Researcher: An arginine on the target's helix lies within reach of both a strand and a helix of the binder. The target is the small ubiquitin-related modifier (SUMO) of flowering plants, and the minibinder has 76 residues.

Target: MSATQEEDKKPGEQGGAHINLKVKGQDGNEVFFRIKRSTQLKKLMNAYCDRQSVDFNSIAFLFDGRRLRAEQTPDELDMEDGDEIDAMLHQTGGGGANGLNLLCI

Starting binder: GELTIEARREGGDLVVYVILKIEDDLEFRLVMKGLKSKEAIRKRIRWAERMIRMAKKEEVRRMWYNIKLFLLRLLN

Predicted complex (target, then binder):
């Protein structure tokens, strides 16, 4: 009997694991991202700013009280599933204190 | 990106989940809680309308437009 099931399983590295991160904005809405641990947080930051209509230069992302940099990854920061990032509309070098809090026009 | 919008009843409250696959390594999710009345839903519709006006990219505008349409269906 020569019935064969062809399962083309490639032995390979799974891509980096995905984790879910909560991004807490000042508007009270909860935004979540499912992101690969090896992905630069730049993608999350850009997506957040695009989808929430926030100027990238007017927002700081904080994790454990530390400001995140775009080139960092969840792996580098030992982020875990369910961790929280604070998105703070804070002007430290430009713009009005209130002007970029406008997620609405 | 594939967009999924669904509503679930959690503890008597309606919760709307927006899930957008941006890339294979990144997924955006928005959770709308506190939809206890039609007025609460209308408030979220007005929010979506503002986001449509503020959106700079067509794909972002389209996402918020679809969110608005979904919320309108919840009102009947």
């Amino acid at each position: 009997m020569s019935a064969t099931q062809e399962e083309d399983k490639k032995p390979g590295e799974q891509g980096g694991a995905h984790i879910n991160l909560k991004v807490k904005g000042q508007d009270g809405n909860e935004v979540f991202f499912r992101i690969k641990r090896s992905t630069q947080l730049k993608k999350l930051m850009n997506a957040y700013c695009d989808r929430q209509s926030v100027d990238f230069n007017s927002i700081a992302f904080l994790f454990d009280g530390r400001r995140l940099r775009a080139e960092q990854t969840p792996d580098e920061l030992d982020m875990e599933d369910g961790d929280e990032i604070d998105a703070m509309l804070h002007q430290t070098g430009g713009g009005g204190a209130n002007g970029l809090n406008l997620l609405c026009i | 990106g594939e967009l999924t919008i669904e509503a679930r009843r959690e503890g008597g409250d309606l919760v709307v989940y927006v899930i957008l696959k941006i890339e294979d390594d990144l997924e955006f999710r928005l959770v709308m809680k506190g939809l206890k009345s039609k007025e609460a839903i209308r408030k979220r519709i007005r929010w979506a309308e503002r986001m449509i006006r503020m959106a700079k990219k067509e794909e972002v505008r389209r996402m918020w437009y679809n969110i608005k349409l979904f919320l309108l269906r919840l009102l009947n």

How do they fit together?

Modeller: That arginine is the target's Arg51. The binder's third strand pairs with the target's strand from Glu30 to Lys36, placing binder Leu26 and Phe28 between that strand and the target's helix. Every structure and outcome here comes from prediction, and none from laboratory measurement. Each candidate is compared with its parent, the best design so far.

Researcher: What happens with tryptophan 47 to arginine and tryptophan 64 to glutamine, in the binder's first and second helices?

Modeller: Predicted affinity is far lower, so the parent stays. Trp47 rests against target Asn29, whereas Arg47 forms a salt bridge with target Asp27 and a hydrogen bond with Gln52. Gln64 loses the tryptophan's hydrogen bond to the backbone of target Arg51. The new polar contacts apparently cannot replace the large rings, though either substitution could be responsible.

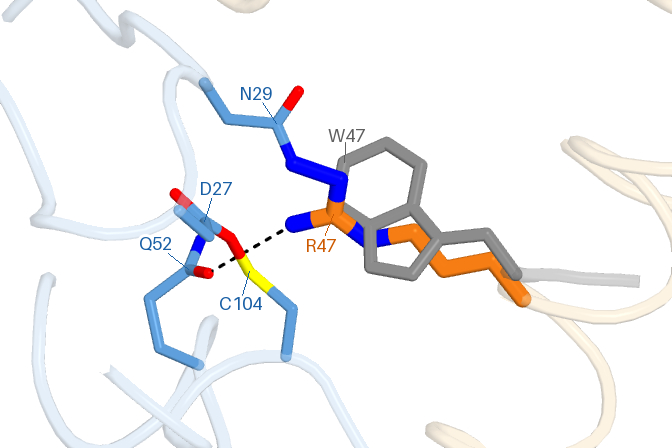
Tryptophan 47 to arginine near target Asp27, Asn29 and Gln52, with the old side chain gray, the new one orange and target residues blue. Dashes in these pictures mark polar contacts in a single prediction; only those that persist from model to model count as bonds in the text.

Researcher: And valine 15 to alanine, in the second strand?

Modeller: The prediction is essentially unchanged, and the parent is kept. Neither side chain makes lasting contact with the target, which probably explains the tolerance.

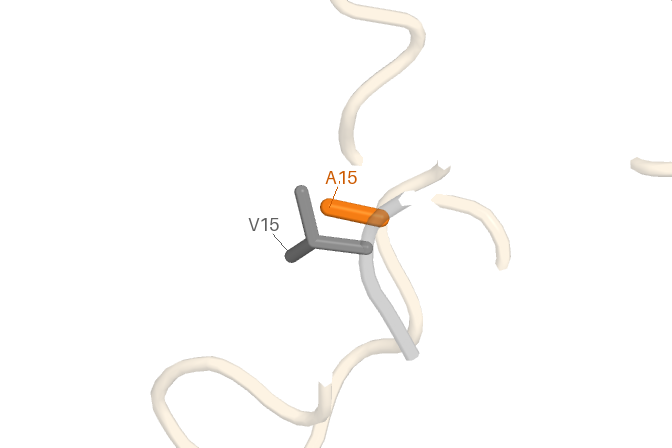
Valine 15 to alanine, with no target residue close enough to draw.

Researcher: What about aspartate 25 to asparagine, arginine 50 to lysine and glutamate 59 to tyrosine?

Modeller: That candidate comes out far behind in the prediction and is dropped. In the loop before the third strand, Asn25 still holds target Lys36 but loses the aspartate's salt bridge to Lys43 and hydrogen bond to Thr39. Tyr59 trades a backbone hydrogen bond with target Arg51 for packing against it and a hydrogen bond to Asp50. Binder position 50 makes no steady contact either way. Removing acids near basic target residues is a plausible cause, but no substitution is isolated.

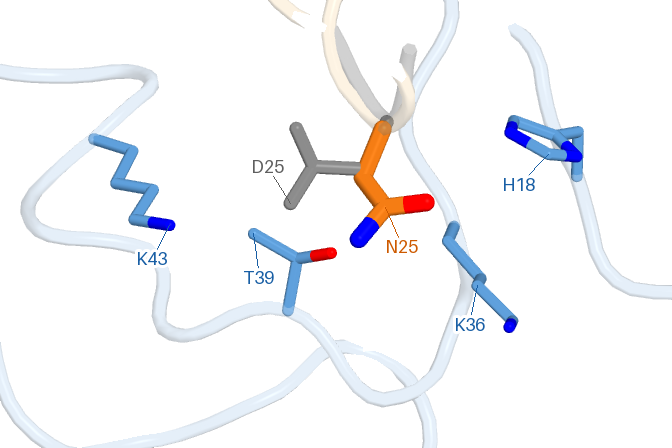
Aspartate 25 to asparagine, with target His18, Lys36, Thr39 and Lys43.

Researcher: How does valine 60 to asparagine fare, in the second helix?

Modeller: The calculation disfavors it, so valine stays. Val60 nestles against target Asp50 and Arg51. Asn60 still touches Arg51 and hydrogen-bonds to Ser53 and the Asp50 backbone, but binder Glu59 loses its hydrogen bond to Arg51. A compact nonpolar group may suit this spot better than an amide, which must shed water to make its bonds.

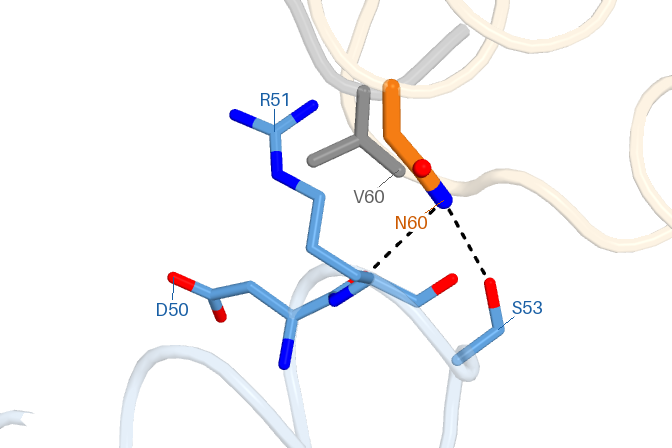
Valine 60 to asparagine, with target Asp50, Arg51 and Ser53.

Researcher: And methionine 51 to glutamine, in the binder's first helix?

Modeller: It is predicted to be harmless, without improving on the parent, which stays. Met51 leans on target Gln52, while glutamine only grazes that region. Binder Leu30 gains contact with target Val31 and Glu59 loses its bond to Arg51, so small shifts may cancel.

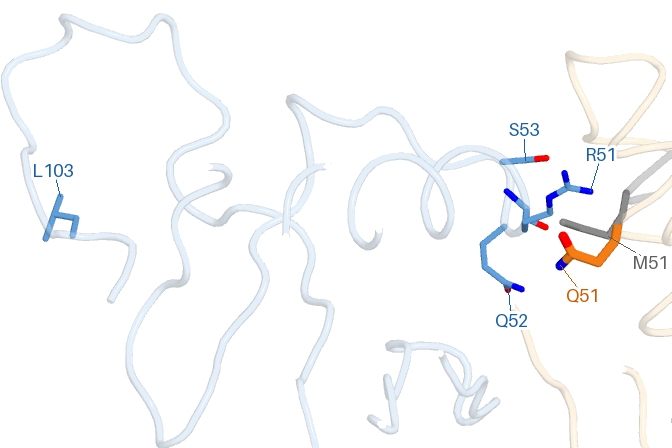
Methionine 51 to glutamine, with target Arg51, Gln52 and Ser53.

Researcher: What of glutamate 27 to valine, in the third strand, with arginine 44 to methionine, in the first helix?

Modeller: The pair is inferior by the score and is set aside. Val27 keeps the backbone pairing and packing with target Arg34, but Met44 loses the arginine's hydrogen bond to target Asn29. Binder Asp25 also loses its backbone bond to target Lys36, and Leu26 its contact with Leu44. The end of the paired strand seems to loosen, through either substitution or both.

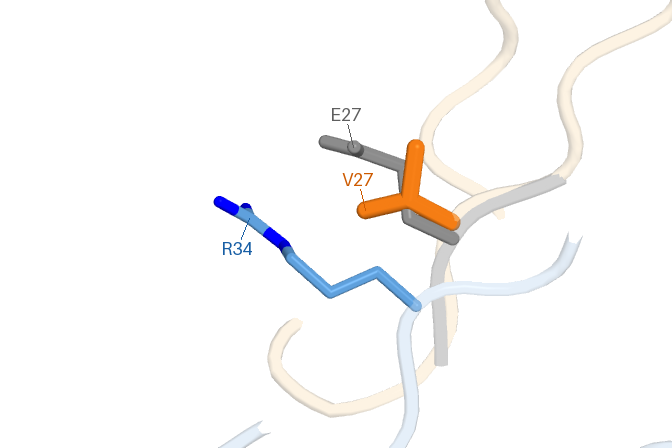
Glutamate 27 to valine, beside target Arg34.

Researcher: Suppose we change leucine 26 to alanine and glutamate 59 to aspartate?

Modeller: Predicted affinity is lower, and the parent stands. Leu26 fills a groove lined by target Phe33, Ile35, Lys43 and Leu44, of which alanine reaches only Lys43. Neighboring Asp25 loses its bonds to target Lys36, Thr39 and Lys43. Asp59 gains a salt bridge with Arg51, so the emptied groove is the likelier cause, although the two changes come together.

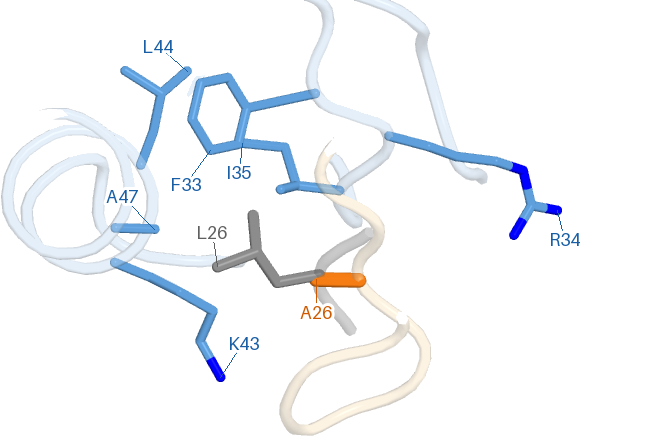
Leucine 26 to alanine, with target Phe33, Ile35, Lys43 and Leu44.

Researcher: And phenylalanine 28 to isoleucine, further along that strand?

Modeller: It comes out behind in the prediction, so phenylalanine stays. Both residues touch target Val31, Phe33 and Arg51, but with isoleucine, binder Trp47 loses target Asn29 and Glu59 loses its bond to Arg51. A broad aromatic ring probably fills this space better and helps seat the binder's helices.

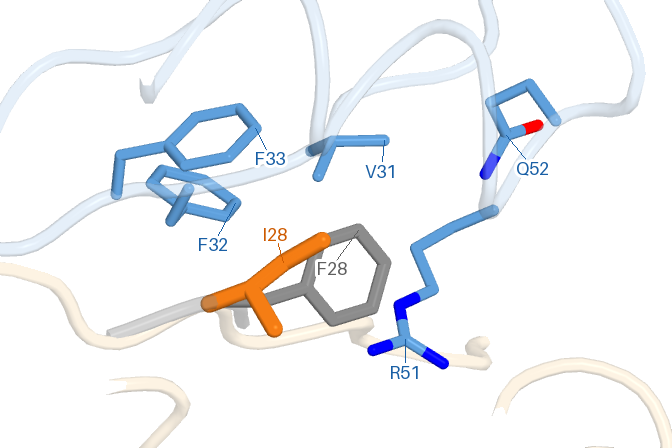
Phenylalanine 28 to isoleucine, with target Val31, Phe33 and Arg51.

Researcher: What does valine 60 to isoleucine do?

Modeller: It is predicted to be harmful and is not kept. Isoleucine meets the same target residues, Asp50 and Arg51, but binder Lys57 stops packing against Asp50 and Glu59 again loses its hydrogen bond. Together with the asparagine result, this suggests that both size and nonpolar character matter here.

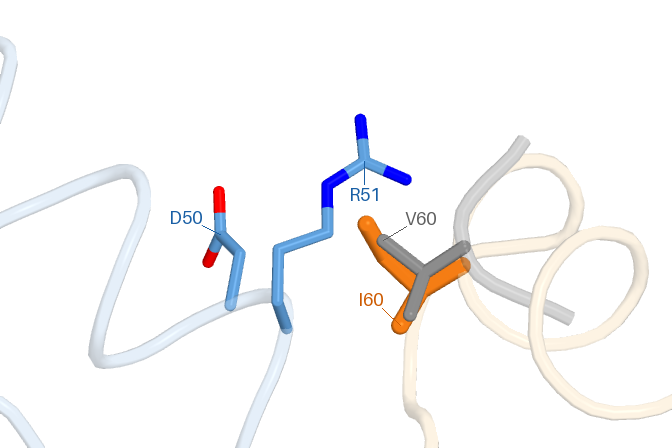
Valine 60 to isoleucine, with target Asp50 and Arg51.

Researcher: How about glutamate 23 to leucine, aspartate 25 to glutamate and lysine 33 to arginine, around the third strand?

Modeller: Predicted affinity is higher, and this candidate becomes the parent. Leu23 gives up a salt bridge with target Lys43 but still lies against it. Glu25 keeps its own bridge to Lys43 and the backbone pairing with Lys36, while losing the hydrogen bond to Thr39. Arg33 preserves the salt bridge with target Glu30 and adds packing. One acid may be enough for Lys43, but this candidate alone cannot divide the credit.

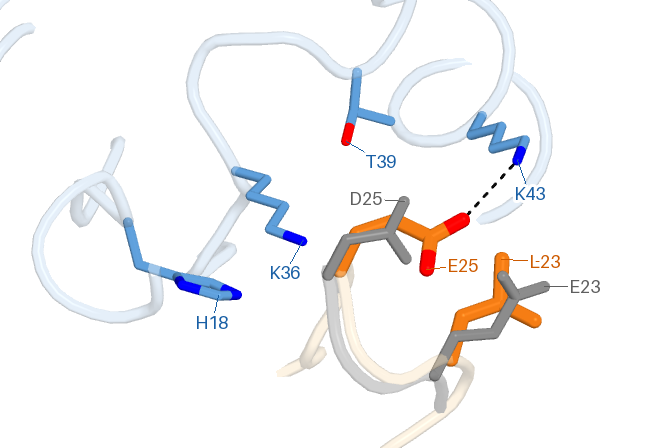
Aspartate 25 to glutamate and glutamate 23 to leucine, with target His18, Lys36, Thr39 and Lys43.

Researcher: And glutamate 25 to aspartate, reversing just that substitution?

Modeller: The reversal is disfavored by the calculation, so Glu25 stays. Aspartate regains the hydrogen bond to target Thr39 and keeps the other contacts, so the contacts do not explain the result. Glutamate itself helps in this parent, perhaps because its longer side chain reaches Lys43 more comfortably.

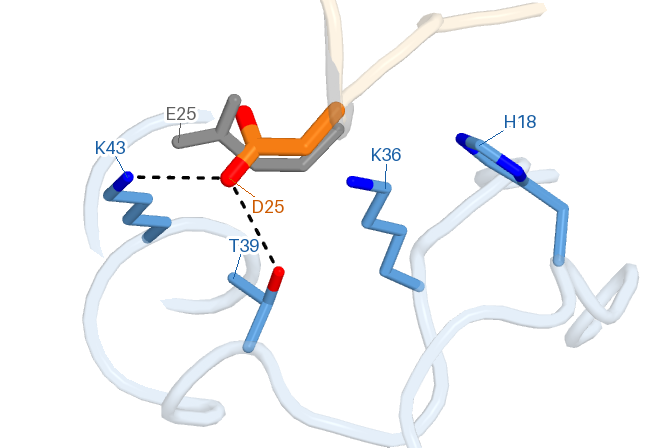
Glutamate 25 to aspartate, with target His18, Lys36, Thr39 and Lys43.

Researcher: What about lysine 36 to serine, in a binder loop?

Modeller: This candidate is superior by the score and takes over as parent. Neither residue has a steady target contact, so the interface offers no explanation. The effect might lie in the binder's own fold or charge.

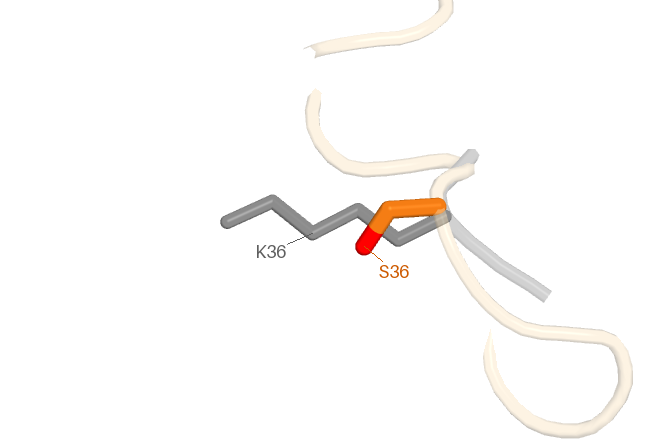
Lysine 36 to serine, with no target residue near enough to show.

Researcher: And leucine 20 to proline, arginine 29 to glutamine and leucine 30 to glutamine, across the second and third strands?

Modeller: The calculation strongly disfavors them, and the parent is retained. No reliable bound arrangement emerges. In the parent, Leu20 touches target Arg51, Arg29 pairs with and lies against Phe32, and Leu30 brushes Glu30 and Val31. Proline lacks the backbone hydrogen that strand pairing uses and may disrupt the binder's sheet, though the glutamines could contribute.

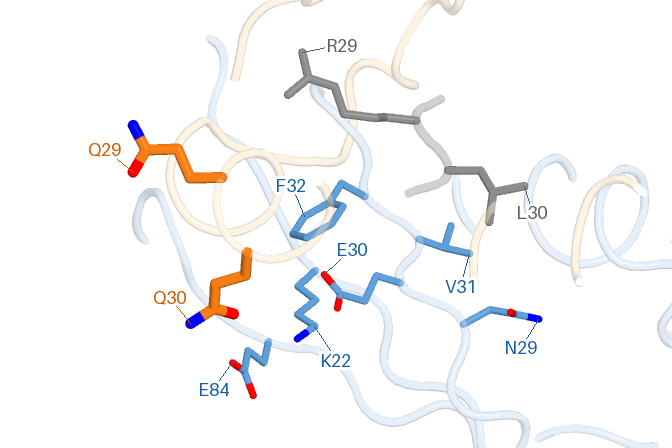
Arginine 29 to glutamine and leucine 30 to glutamine, overlaid on the parent's pose, with target Glu30, Val31 and Phe32.

Researcher: What happens with leucine 20 to glutamate and methionine 54 to glutamine?

Modeller: The pair comes out ahead in the prediction, making it the new parent. Glu20 replaces packing against target Arg51 with a salt bridge, and binder Ile22 now settles against that arginine. Gln54, in the first helix, touches target Ser53 as methionine does. Arg51 thus gets both polar and nonpolar partners, which may help, although neither substitution is tested alone.

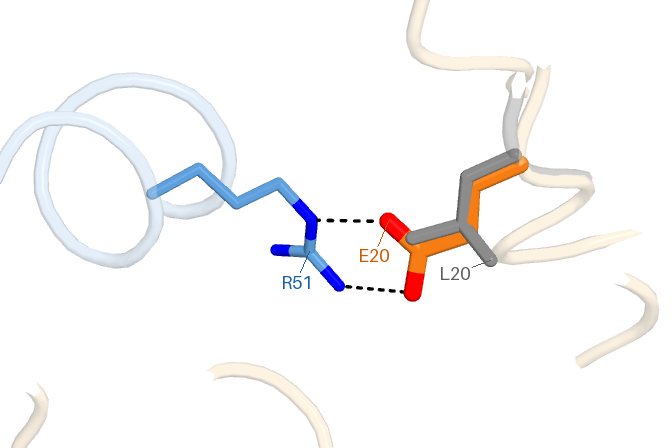
Leucine 20 to glutamate, beside target Arg51.

Researcher: And valine 31 to isoleucine, in the third strand?

Modeller: Predicted affinity is about level, so the parent stays. Both residues pair through the backbone with target Glu30 and lie against Phe32. The extra methyl group seems to fit without adding much.

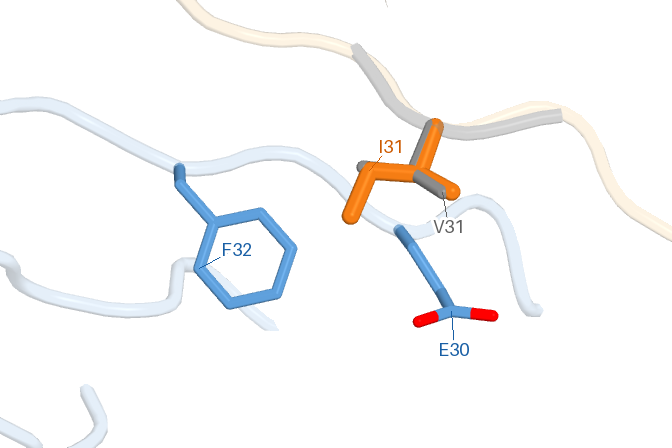
Valine 31 to isoleucine, with target Glu30 and Phe32.

Researcher: What about glutamate 20 to glutamine?

Modeller: The calculation is indifferent, and glutamate is kept. The salt bridge with target Arg51 becomes a hydrogen bond, which suggests that a neutral polar partner serves about as well as a charged one.

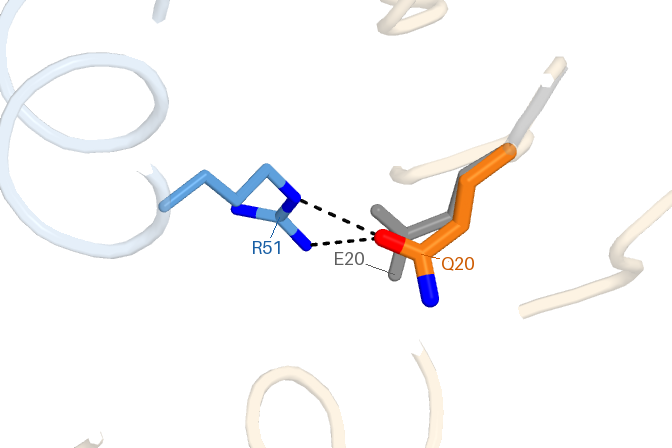
Glutamate 20 to glutamine, beside target Arg51.

Researcher: And glutamate 27 to isoleucine?

Modeller: It is predicted to be very harmful, so the parent stays. Glu27 pairs with the backbone of target Arg34 and lies along its side chain, whereas the isoleucine candidate has no dependable placement on the target. Isoleucine usually suits strands, so the lost negative charge near Arg34 may matter. The earlier Val27 candidate also falls behind, but it keeps its pose and carries another substitution, leaving the size of this drop unexplained.

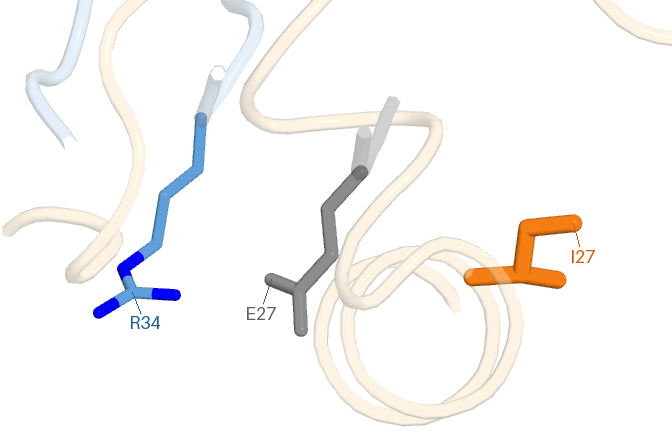
Glutamate 27 to isoleucine, overlaid on the parent's pose, beside target Arg34.

Researcher: Which design is best overall?

Modeller: The one carrying Glu20, Leu23, Glu25, Arg33, Ser36 and Gln54. Its predicted affinity is far higher than the starting binder's, and its interface is modelled with confidence.

Final binder: GELTIEARREGGDLVVYVIEKILDELEFRLVMRGLSSKEAIRKRIRWAERMIRQAKKEEVRRMWYNIKLFLLRLLN

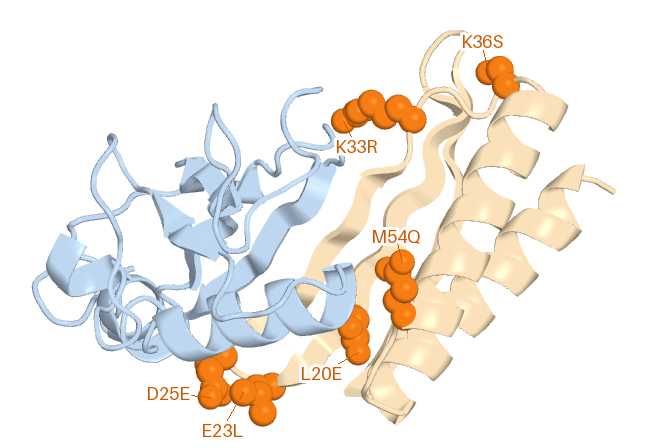
The final complex, with the target pale blue, the binder pale orange and side chains that differ from the start as orange spheres.

Researcher: So what does this target want from a binder?

Modeller: The predictions favor a strand paired along target Glu30 to Lys36, with aromatic Phe28 and probably a full-sized hydrophobic residue like Leu26 filling the groove beside it. They favor glutamate at binder position 25, facing target Lys43, and at 27, alongside Arg34. Around target Arg51, the preferred arrangement has compact Val60 and either glutamate or glutamine at binder position 20. Serine is preferred to lysine at binder position 36, for unclear reasons, while positions 15, 31 and 51 tolerate the substitutions tried.

The predictions argue against isoleucine at binder positions 27, 28 and 60, and asparagine at 60. On weaker evidence from combined substitutions, they also discourage replacing both interface tryptophans, neutralizing position 25 or putting proline in the sheet. Extra hydrogen bonds and salt bridges do not reliably raise predicted affinity here, especially when they come at the expense of close packing.